# An antibody Fv against an SRPBCC family protein

The starting design is an antibody Fv set against an SRPBCC family protein. Its heavy chain (HC) lies mainly on the target's strands, its light chain (LC) reaches a helical patch, and the two meet around a short loop.

Target: MASRNIAFNLVVKAPRPAVFAWLGDHEKFGSLLPGRTKRIIDGTGPGGVNGAGSVRRVSFGVSYTDEKVTALIPDEYVEYTVIEGSPVKNHLGCIRLTDTADGGTEIDYRITFDPRISFLGAPTEMLVRHILGGGLAKLKQRVERAA

Starting design: VH: EVQLVQSGAEVKKPGASVKVSCKASGYNLTDYGTYWVRQAPGQGLEWIGEIDLLFDYINFNEKFKSRATLTVDTSTSTAYLELSSLRSEDTAVYYCARESLPTYWGQGTLVTVSS VL: DIQMTQSPSSLSASVGDRVTITCKASQNIYILLAWFQQKPGKAPKGLIYSASSLQSGVPSRFSGSGSGTDFTLTISSLQPEDFATYYCQQTLISPITFGQGTKVEIK

The two are predicted to dock like this:
């Protein structure tokens, strides 16, 4: 069974706190994606209600996917996994923010998963690339306009 | 155990209204949306609309938008579909379903519209 | 709106036969397709979600395949209890739409 790897790397002309205000907030980042996003369980660790232990529900059509934040370092790092409602196993999403020399932010967003059925790996990857790629483009636009 | 139990069969005259109930157990209606589907005799499934309190969201198939009302009473854990200005073409079995995968369905409510 | 077209509208088969039902979406729905079984007088029952994920309690003779616009439900060895009508459903976007149904009759 072939694991799938998705990577986004982009530069946003804004400091890390401005970028992380979106990427570290379930509902704020979710507003840039198709469908609807709601935090259904509050976190108790670093990052507050959006931090470690928090769960977000992402819904479109009749589908739900629940994602749990497993680690969060404010303005720097978010790690999350799918816990319910997806055709994938061993899902891991990792977002890391680093400073650029010009006072901007480099986003390194990596997603890995194993498809439950091998021939659905590529279509699932295409869906994830479409959704998150669009969201990240909107995030960059929104954050850079506010700067 | 997730279960949706609907109200009993109804016979209505053209022009009347009907209100079908869908009582949920095993989950909270504020955690999952509810959608409604009907099936005329010998026909396929037709989506009517959805209500999802988690997202403060209601949406309808355009065909029903002027005549359908969707509500949820959280105190009784019951979702409702009301369909007004009934016509004979509205004769169908009406189903509620939980917006989830897997989907859970109510047992259906036969609504007969006859003069 | 996304239109879902099933074929065939009906079929007859013998116990033990391999049965294939197709569903075509009018636009790309990725893997966001579900299959339901409905027996006369009963509510629909979920079989498959996300194109090929088998629901708990569904026999392994049921399988789903496809992505994009073309999807298939397969029953590898038809059993007497599989007499039913089968529907596909796109789960991408409202309004949620269903295929017209395929009635499977056992000879």
């Amino acid at each position: 069974m072939a694991s799938r790897n998705i990577a986004f790397n982009l530069v946003v002309k804004a400091p890390r706190p401005a970028v992380f205000a979106w990427l570290g907030d379930h509902e704020k980042f979710g507003s840039l994606l198709p469908g609807r996003t709601k935090r259904i369980i509050d976190g108790t660790g670093p990052g507050g209600v959006n931090g470690a232990g928090s769960v977000r529900r992402v819904s479109f059509g009749v589908s739900y996917t629940d994602e749990k934040v497993t680690a969060l370092i404010p303005d720097e790092y978010v790690e999350y996994t799918v816990i319910e409602g997806s055709p994938v196993k061993n899902h891991l999403g990792c977002i890391r923010l680093t400073d650029t020399a010009d006072g901007g932010t480099e986003i390194d967003y990596r997603i890995t998963f194993d498809p439950r059925i091998s021939f659905l790996g590529a279509p699932t990857e295409m869906l994830v690339r479409h959704i998150l790629g669009g969201g990240l483009a909107k995030l960059k636009q929104r954050v850079e306009r506010a700067a | 155990e997730v279960q949706l139990v609907q109200s009993g069969a109804e016979v209505k005259k053209p022009g009347a209204s009907v209100k079908v109930s869908c009582k949920a157990s095993g989950y909270n209606l504020t955690d999952y949306g509810t959608y409604w589907v009907r099936q005329a005799p010998g026909q396929g499934l037709e989506w009517i609309g959805e209500i999802d309190l988690l997202f403060d969201y209601i949406n309808f198939n355009e065909k029903f938008k002027s005549r359908a009302t969707l509500t949820v009473d959280t105190s009784t854990s019951t979702a409702y579909l009301e369909l007004s200005s009934l016509r004979s073409e509205d004769t169908a079995v009406y189903y509620c379903a939980r917006e989830s995968l897997p989907t859970y369905w109510g047992q259906g409510t036969l609504v007969t519209v006859s003069s | 709106d996304i239109q879902m077209t099933q074929s065939p509208s009906s079929l007859s088969a013998s116990v033990g036969d391999r049965v294939t039902i197709t569903c075509k979406a009018s636009q790309n729905i990725y893997i966001l397709l579900a299959w339901f079984q409905q027996k006369p007088g009963k509510a629909p029952k979920g079989l498959i979600y996300s194109a090929s994920s088998l629901q708990s309690g569904v026999p392994s003779r049921f399988s789903g395949s496809g992505s994009g616009t073309d999807f298939t439900l397969t029953i590898s060895s038809l059993q007497p209890e599989d007499f039913a009508t089968y529907y596909c459903q796109q789960t991408l976007i409202s309004p949620i739409t269903f295929g017209q149904g395929t009635k499977v009759e056992i000879k």

All structures and outcomes here are computed, not measured. Numbering is sequential along each chain; binder residues carry HC or LC, and unprefixed residues belong to the target. Each round mutates the current lead, initially the starting design.

## CDR-L1 and CDR-L2

LC L32 rests against F60 and L127, while LC A51 only grazes L120. What follows from LC L32P + A51D?

The pair is strongly disfavored by the calculation, and no reliable pose emerges. Proline may distort the loop, or aspartate may sit poorly near a hydrophobic surface, but their effects cannot be separated.

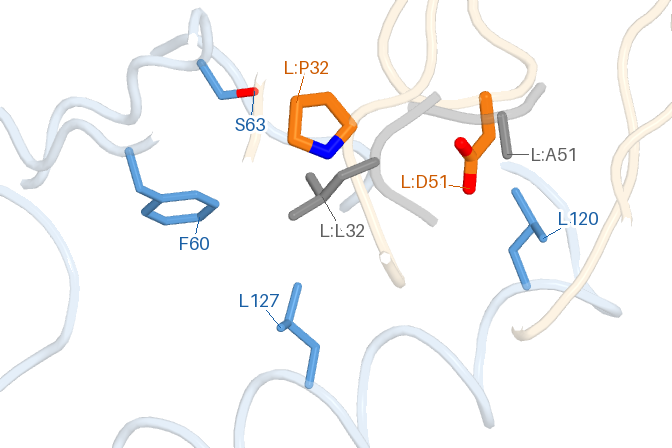
LC L32P + A51D overlaid on the earlier pose, with old side chains gray, new ones orange, and target F60, S63, L120 and L127 blue. Throughout, dashed lines are the polar contacts of just the one model drawn; the text goes by what most predictions agree on, which may be fewer bonds.

## CDR-H2 on the strands

HC L54 lies against K38 and I40. How does the shorter side chain of HC L54V fare?

It is predicted to bind worse, and its placement is uncertain. Valine is still hydrophobic, but may lack the reach of leucine.

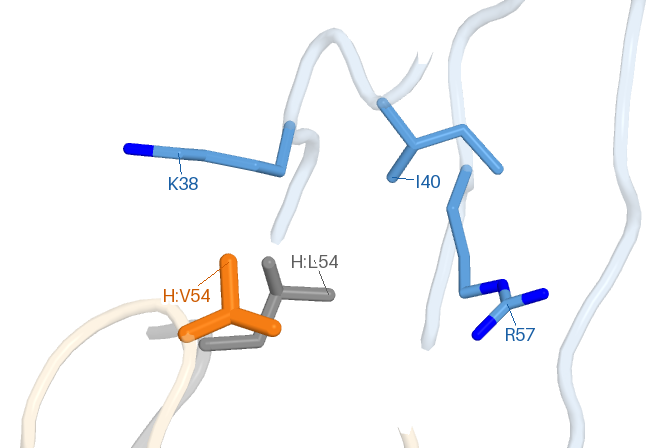
HC L54V overlaid on the earlier pose, near K38, I40 and R57.

What about HC L54N, which offers K38 and I40 a polar group of roughly leucine's size?

This variant is inferior by the score, again without a dependable pose. Together, the two rounds suggest that both reach and nonpolar character matter beside I40 and the hydrocarbon stem of K38.

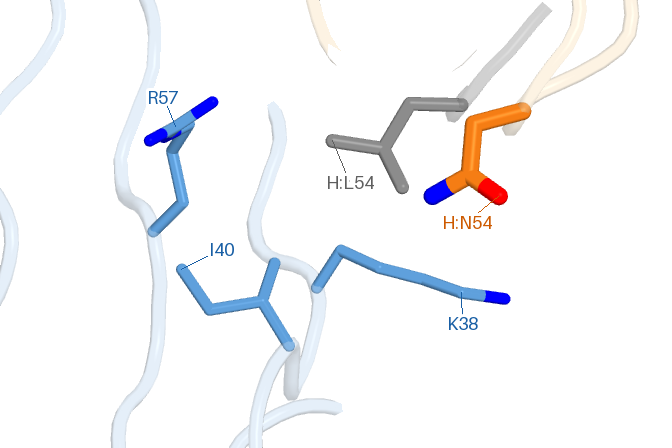
HC L54N overlaid on the earlier pose, near K38, I40 and R57.

HC D52 forms a hydrogen bond with Y64. What happens when HC D52Y puts a ring there?

Predicted binding is far worse. The complex cannot be placed with confidence, but tyrosine is plausibly too bulky for a site where a short side chain makes a polar contact.

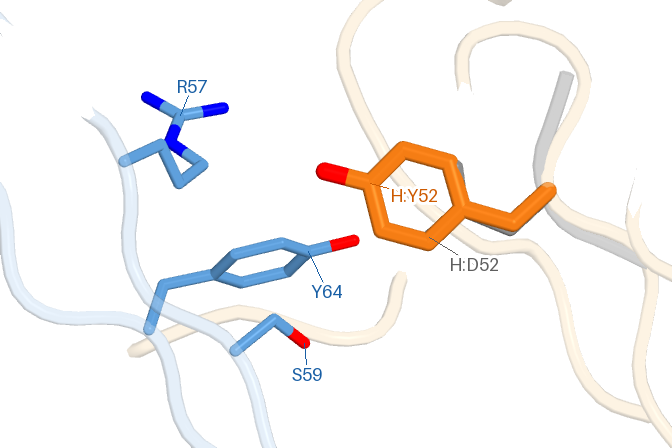
HC D52Y overlaid on the earlier pose, near R57, S59 and Y64.

## Around the target's short loop

LC L92 touches F60 and shares a backbone hydrogen bond with G61. What does LC L92F do?

It is favored by the calculation and becomes the current lead. The phenylalanine contacts both F60 and L127, so the larger ring probably helps by bridging hydrophobic residues of strand and helix.

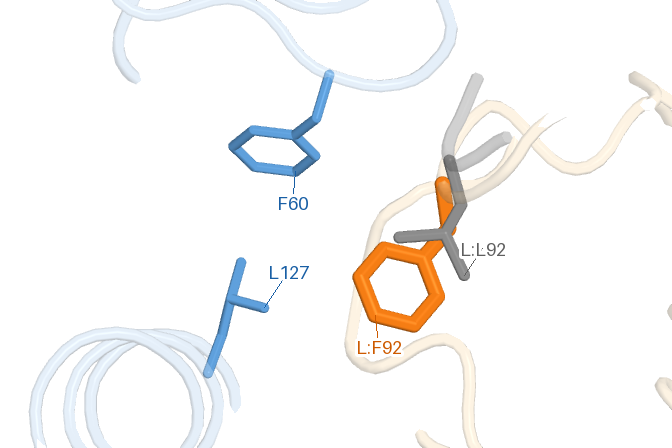
LC L92F with F60 and L127.

HC L101 sits against V62 and S63. How does a small polar residue, HC L101S, compare?

It is far inferior by the score. Serine hydrogen-bonds to the V62 backbone and HC E99 meets G61, but LC T91 loses its backbone bond to V62, and LC I96 leaves G61 and V62. The new bonds apparently cannot repay the lost enclosure of this loop.

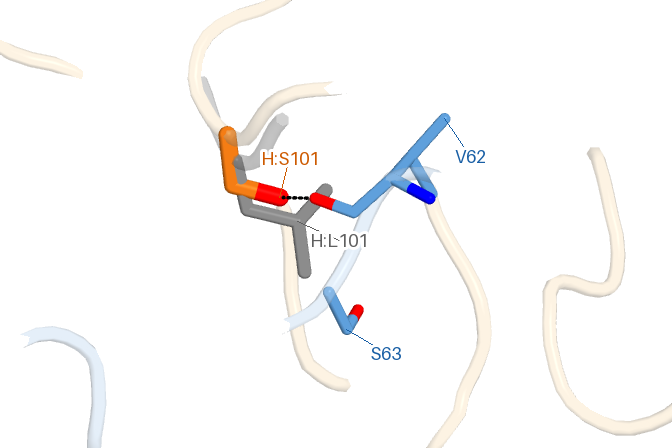
HC L101S with V62 and S63.

LC S53 only brushes I117, while LC F92 spans F60 and L127. Where does LC S53P + F92L take us?

The combination is predicted to bind worse. Proline settles against I117, and LC S50, LC S52 and LC S65 gain contacts with P87, L120 and F119, respectively. However, the restored leucine hardly reaches F60 or G61, and LC T91 loses its backbone bond to V62. Removing the ring is a likely cost, though proline may contribute.

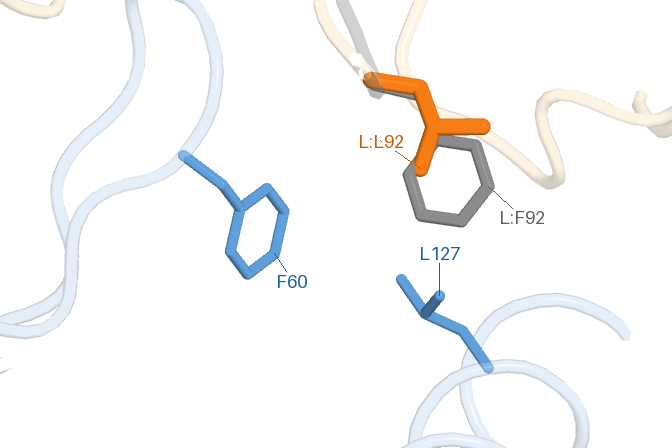
LC F92L with F60 and L127.

HC Y32 both leans on Y64 and hydrogen-bonds to it, and HC L101 touches V62 and S63. What should we expect of HC Y32F + L101N?

The calculation disfavors the pair. Phenylalanine keeps only a glancing contact with Y64, while asparagine bonds to the V62 backbone. As with serine, a polar bond may be a poor exchange for leucine's packing, but this round isolates neither mutation.

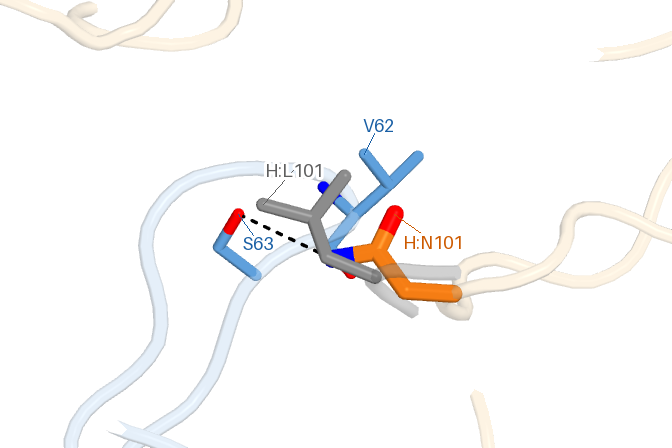
HC L101N with V62 and S63.

## The helical patch and CDR-H3

In the current lead, LC I31 contacts P87 and P123. What is the effect of LC I31F?

The variant is superior by the score and is carried forward. Its ring keeps P87 and trades P123 for T124 and L127, while LC L32 gives up L127. A broad aromatic face seems to cover this largely nonpolar surface better.

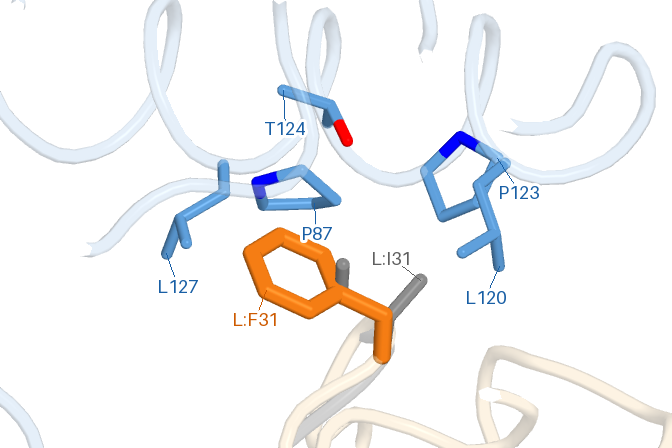
LC I31F with P87, L120, P123, T124 and L127.

LC S53 has no consistent partner on the target at this stage. Does LC S53L make a difference?

It is predicted to bind better, giving a new current lead. Leucine reaches I117 and L120, probably burying hydrophobic surface that serine leaves exposed.

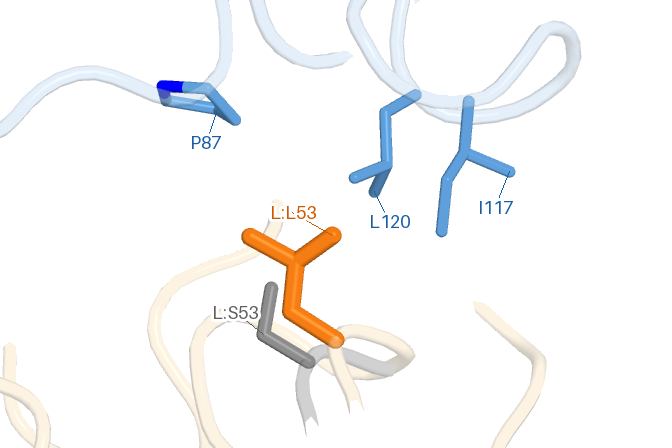
LC S53L with P87, I117 and L120.

HC S100 skims V62 and Y64, and LC S52 rests on F119. What comes of HC S100G + LC S52A?

The calculation favors the pair, and both mutations are kept. Glycine forms a backbone hydrogen bond with V62, and alanine stays on F119. HC D52 and the HC G33 backbone regain bonds to Y64, while HC L101 leaves V62 and S63, and LC L53 leaves L120. Glycine may let the backbone approach more closely, and alanine may better suit an aromatic neighbor, but neither can be credited alone.

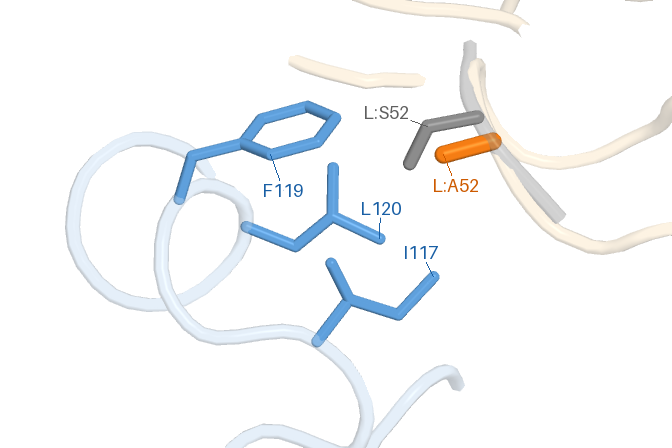
LC S52A with I117, F119 and L120.

## The strand face and its adjoining loop

HC F55 lies across R36, T37, K38, R57 and S59. What does an added hydroxyl, HC F55Y, bring?

The result is inferior by the score. Tyrosine keeps R36, T37 and K38 and bonds to S59; HC E50 and HC D52 form salt bridges with R36, and HC E99 meets G61. Yet the backbone bonds from HC D31 to R57 and HC G33 to Y64 disappear, as does the packing of HC Y32 on Y64. The hydroxyl seems to shift the heavy chain at the expense of CDR-H1.

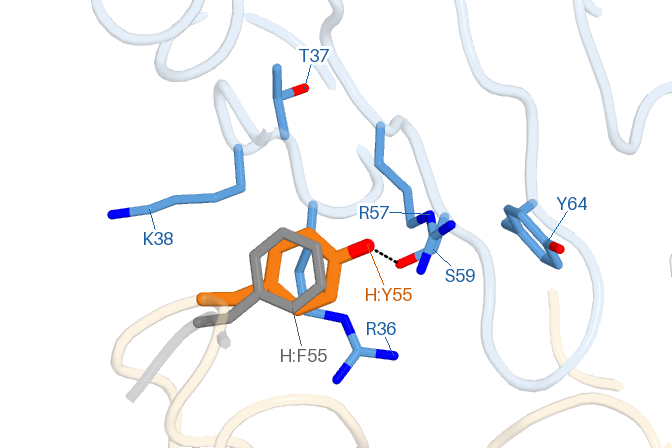
HC F55Y with R36, T37, K38, R57, S59 and Y64.

With HC F55 on those strands and LC I96 against G61 and V62, how does HC F55L + LC I96L fare?

It is predicted to bind worse. HC L55 retains only K38, and LC L96 scarcely meets G61. The HC T30 and HC D31 backbones bond to K38, and HC E50 pairs with R36, but the same CDR-H1 contacts vanish as in the previous round. Thinner packing at either mutated site could be responsible.

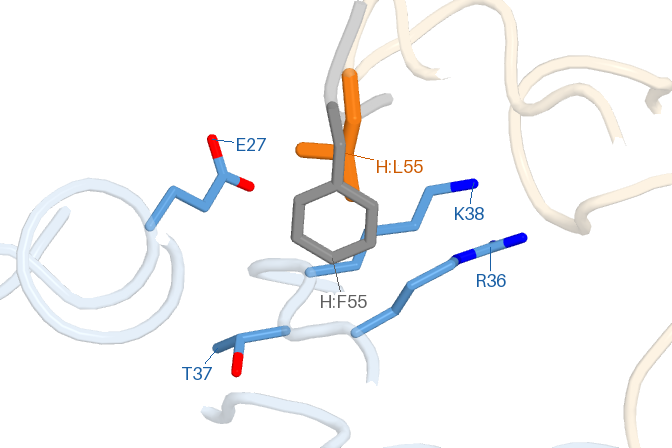
HC F55L with E27, R36, T37 and K38, the old binder overlaid on the new pose.

HC Y32 now simply rests against Y64. What does HC Y32F do by itself?

The score is about level, so the current lead stays. Phenylalanine preserves the Y64 contact, suggesting that the hydroxyl is dispensable here. This also points toward HC L101N as the cost in the earlier pair, although the surrounding design has since changed.

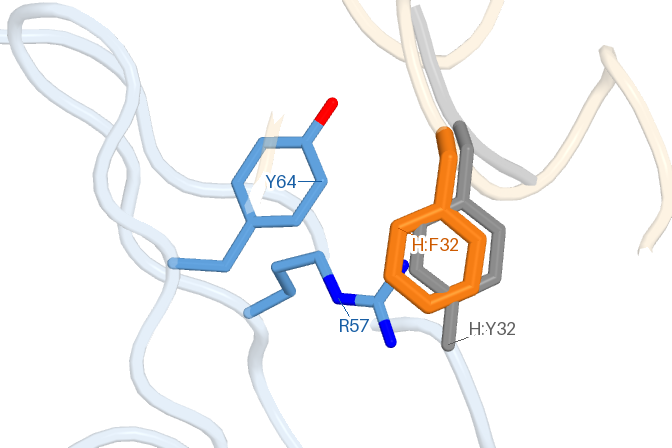
HC Y32F with R57 and Y64.

What if HC F55W places a larger ring where phenylalanine covers R36, T37, K38, R57 and S59?

Tryptophan is disfavored by the calculation. It keeps all those partners and adds Y64, so the contacts do not explain the result.

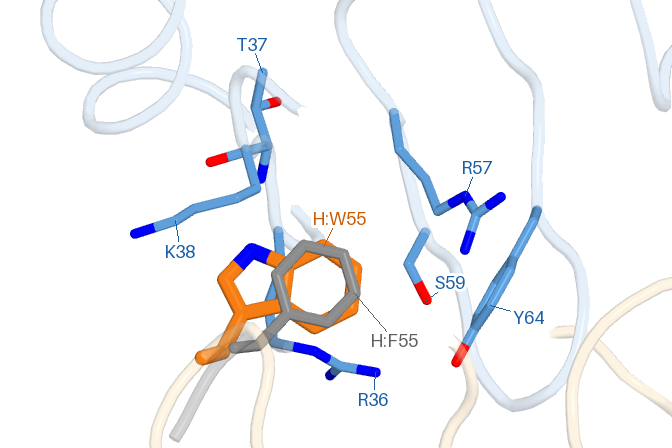
HC F55W with R36, T37, K38, R57, S59 and Y64.

HC E99 lies against V62. How does a charge reversal, HC E99K, play out?

Predicted binding is essentially unchanged, and the mutation is not kept. Lysine bonds to the G61 backbone and touches Y64, which HC F55 now also reaches. The sign of the charge appears to matter little here.

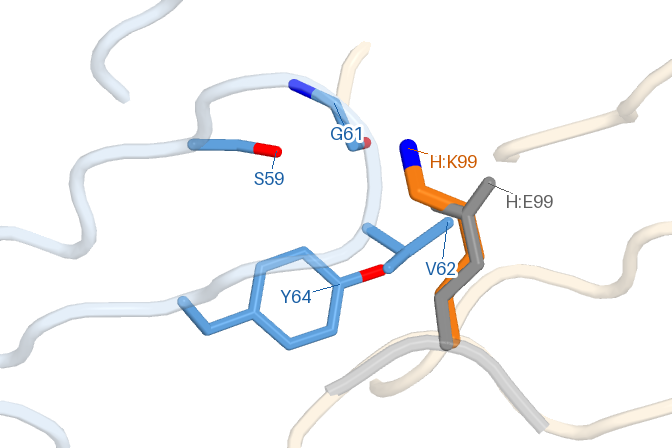
HC E99K with S59, G61, V62 and Y64.

## The whole interface

The best design carries HC S100G and LC I31F + S52A + S53L + L92F. It is predicted to bind far better than the start, and its interface is modelled with confidence.

Final design: VH: EVQLVQSGAEVKKPGASVKVSCKASGYNLTDYGTYWVRQAPGQGLEWIGEIDLLFDYINFNEKFKSRATLTVDTSTSTAYLELSSLRSEDTAVYYCAREGLPTYWGQGTLVTVSS VL: DIQMTQSPSSLSASVGDRVTITCKASQNIYFLLAWFQQKPGKAPKGLIYSAALLQSGVPSRFSGSGSGTDFTLTISSLQPEDFATYYCQQTFISPITFGQGTKVEIK

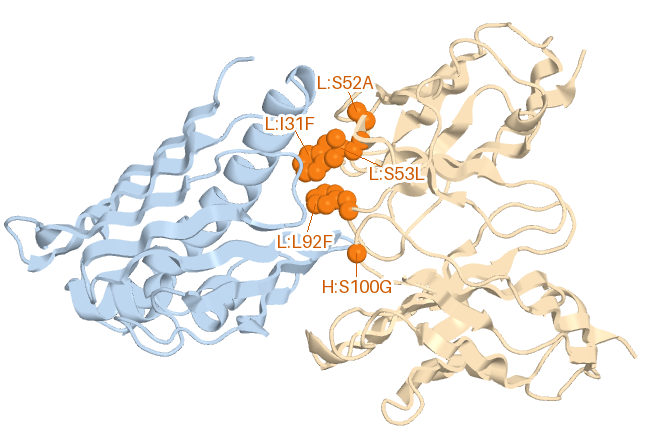
The final complex, with the target pale blue, the binder pale orange, and side chains that differ from the start as orange spheres.

What, then, does this target want? On and beside the helical patch, the predictions favor substantial hydrophobic side chains: LC F92 between F60 and L127, LC F31 across P87, T124 and L127, and LC L53 against P87, R116 and I117.

At the G61–V62 loop, they favor backbone hydrogen bonds from HC G100, LC T91 and LC F92, with HC Y35 and LC I96 packed around them. The small HC G100 is supported only jointly with LC A52, which sits on F119.

On the strands, they favor keeping nonpolar HC L54, short polar HC D52, and HC F55, which outscores tyrosine and tryptophan. Either tyrosine or phenylalanine serves at HC 32, and either glutamate or lysine at HC 99.

The predictions argue against shorter or polar residues at HC 54, a bulky ring at HC 52, polar replacements for HC L101, and the pair LC L32P + A51D. They also caution against assuming that an added hydrogen bond or salt bridge will help, since several variants gain one while giving up contacts elsewhere and are disfavored overall.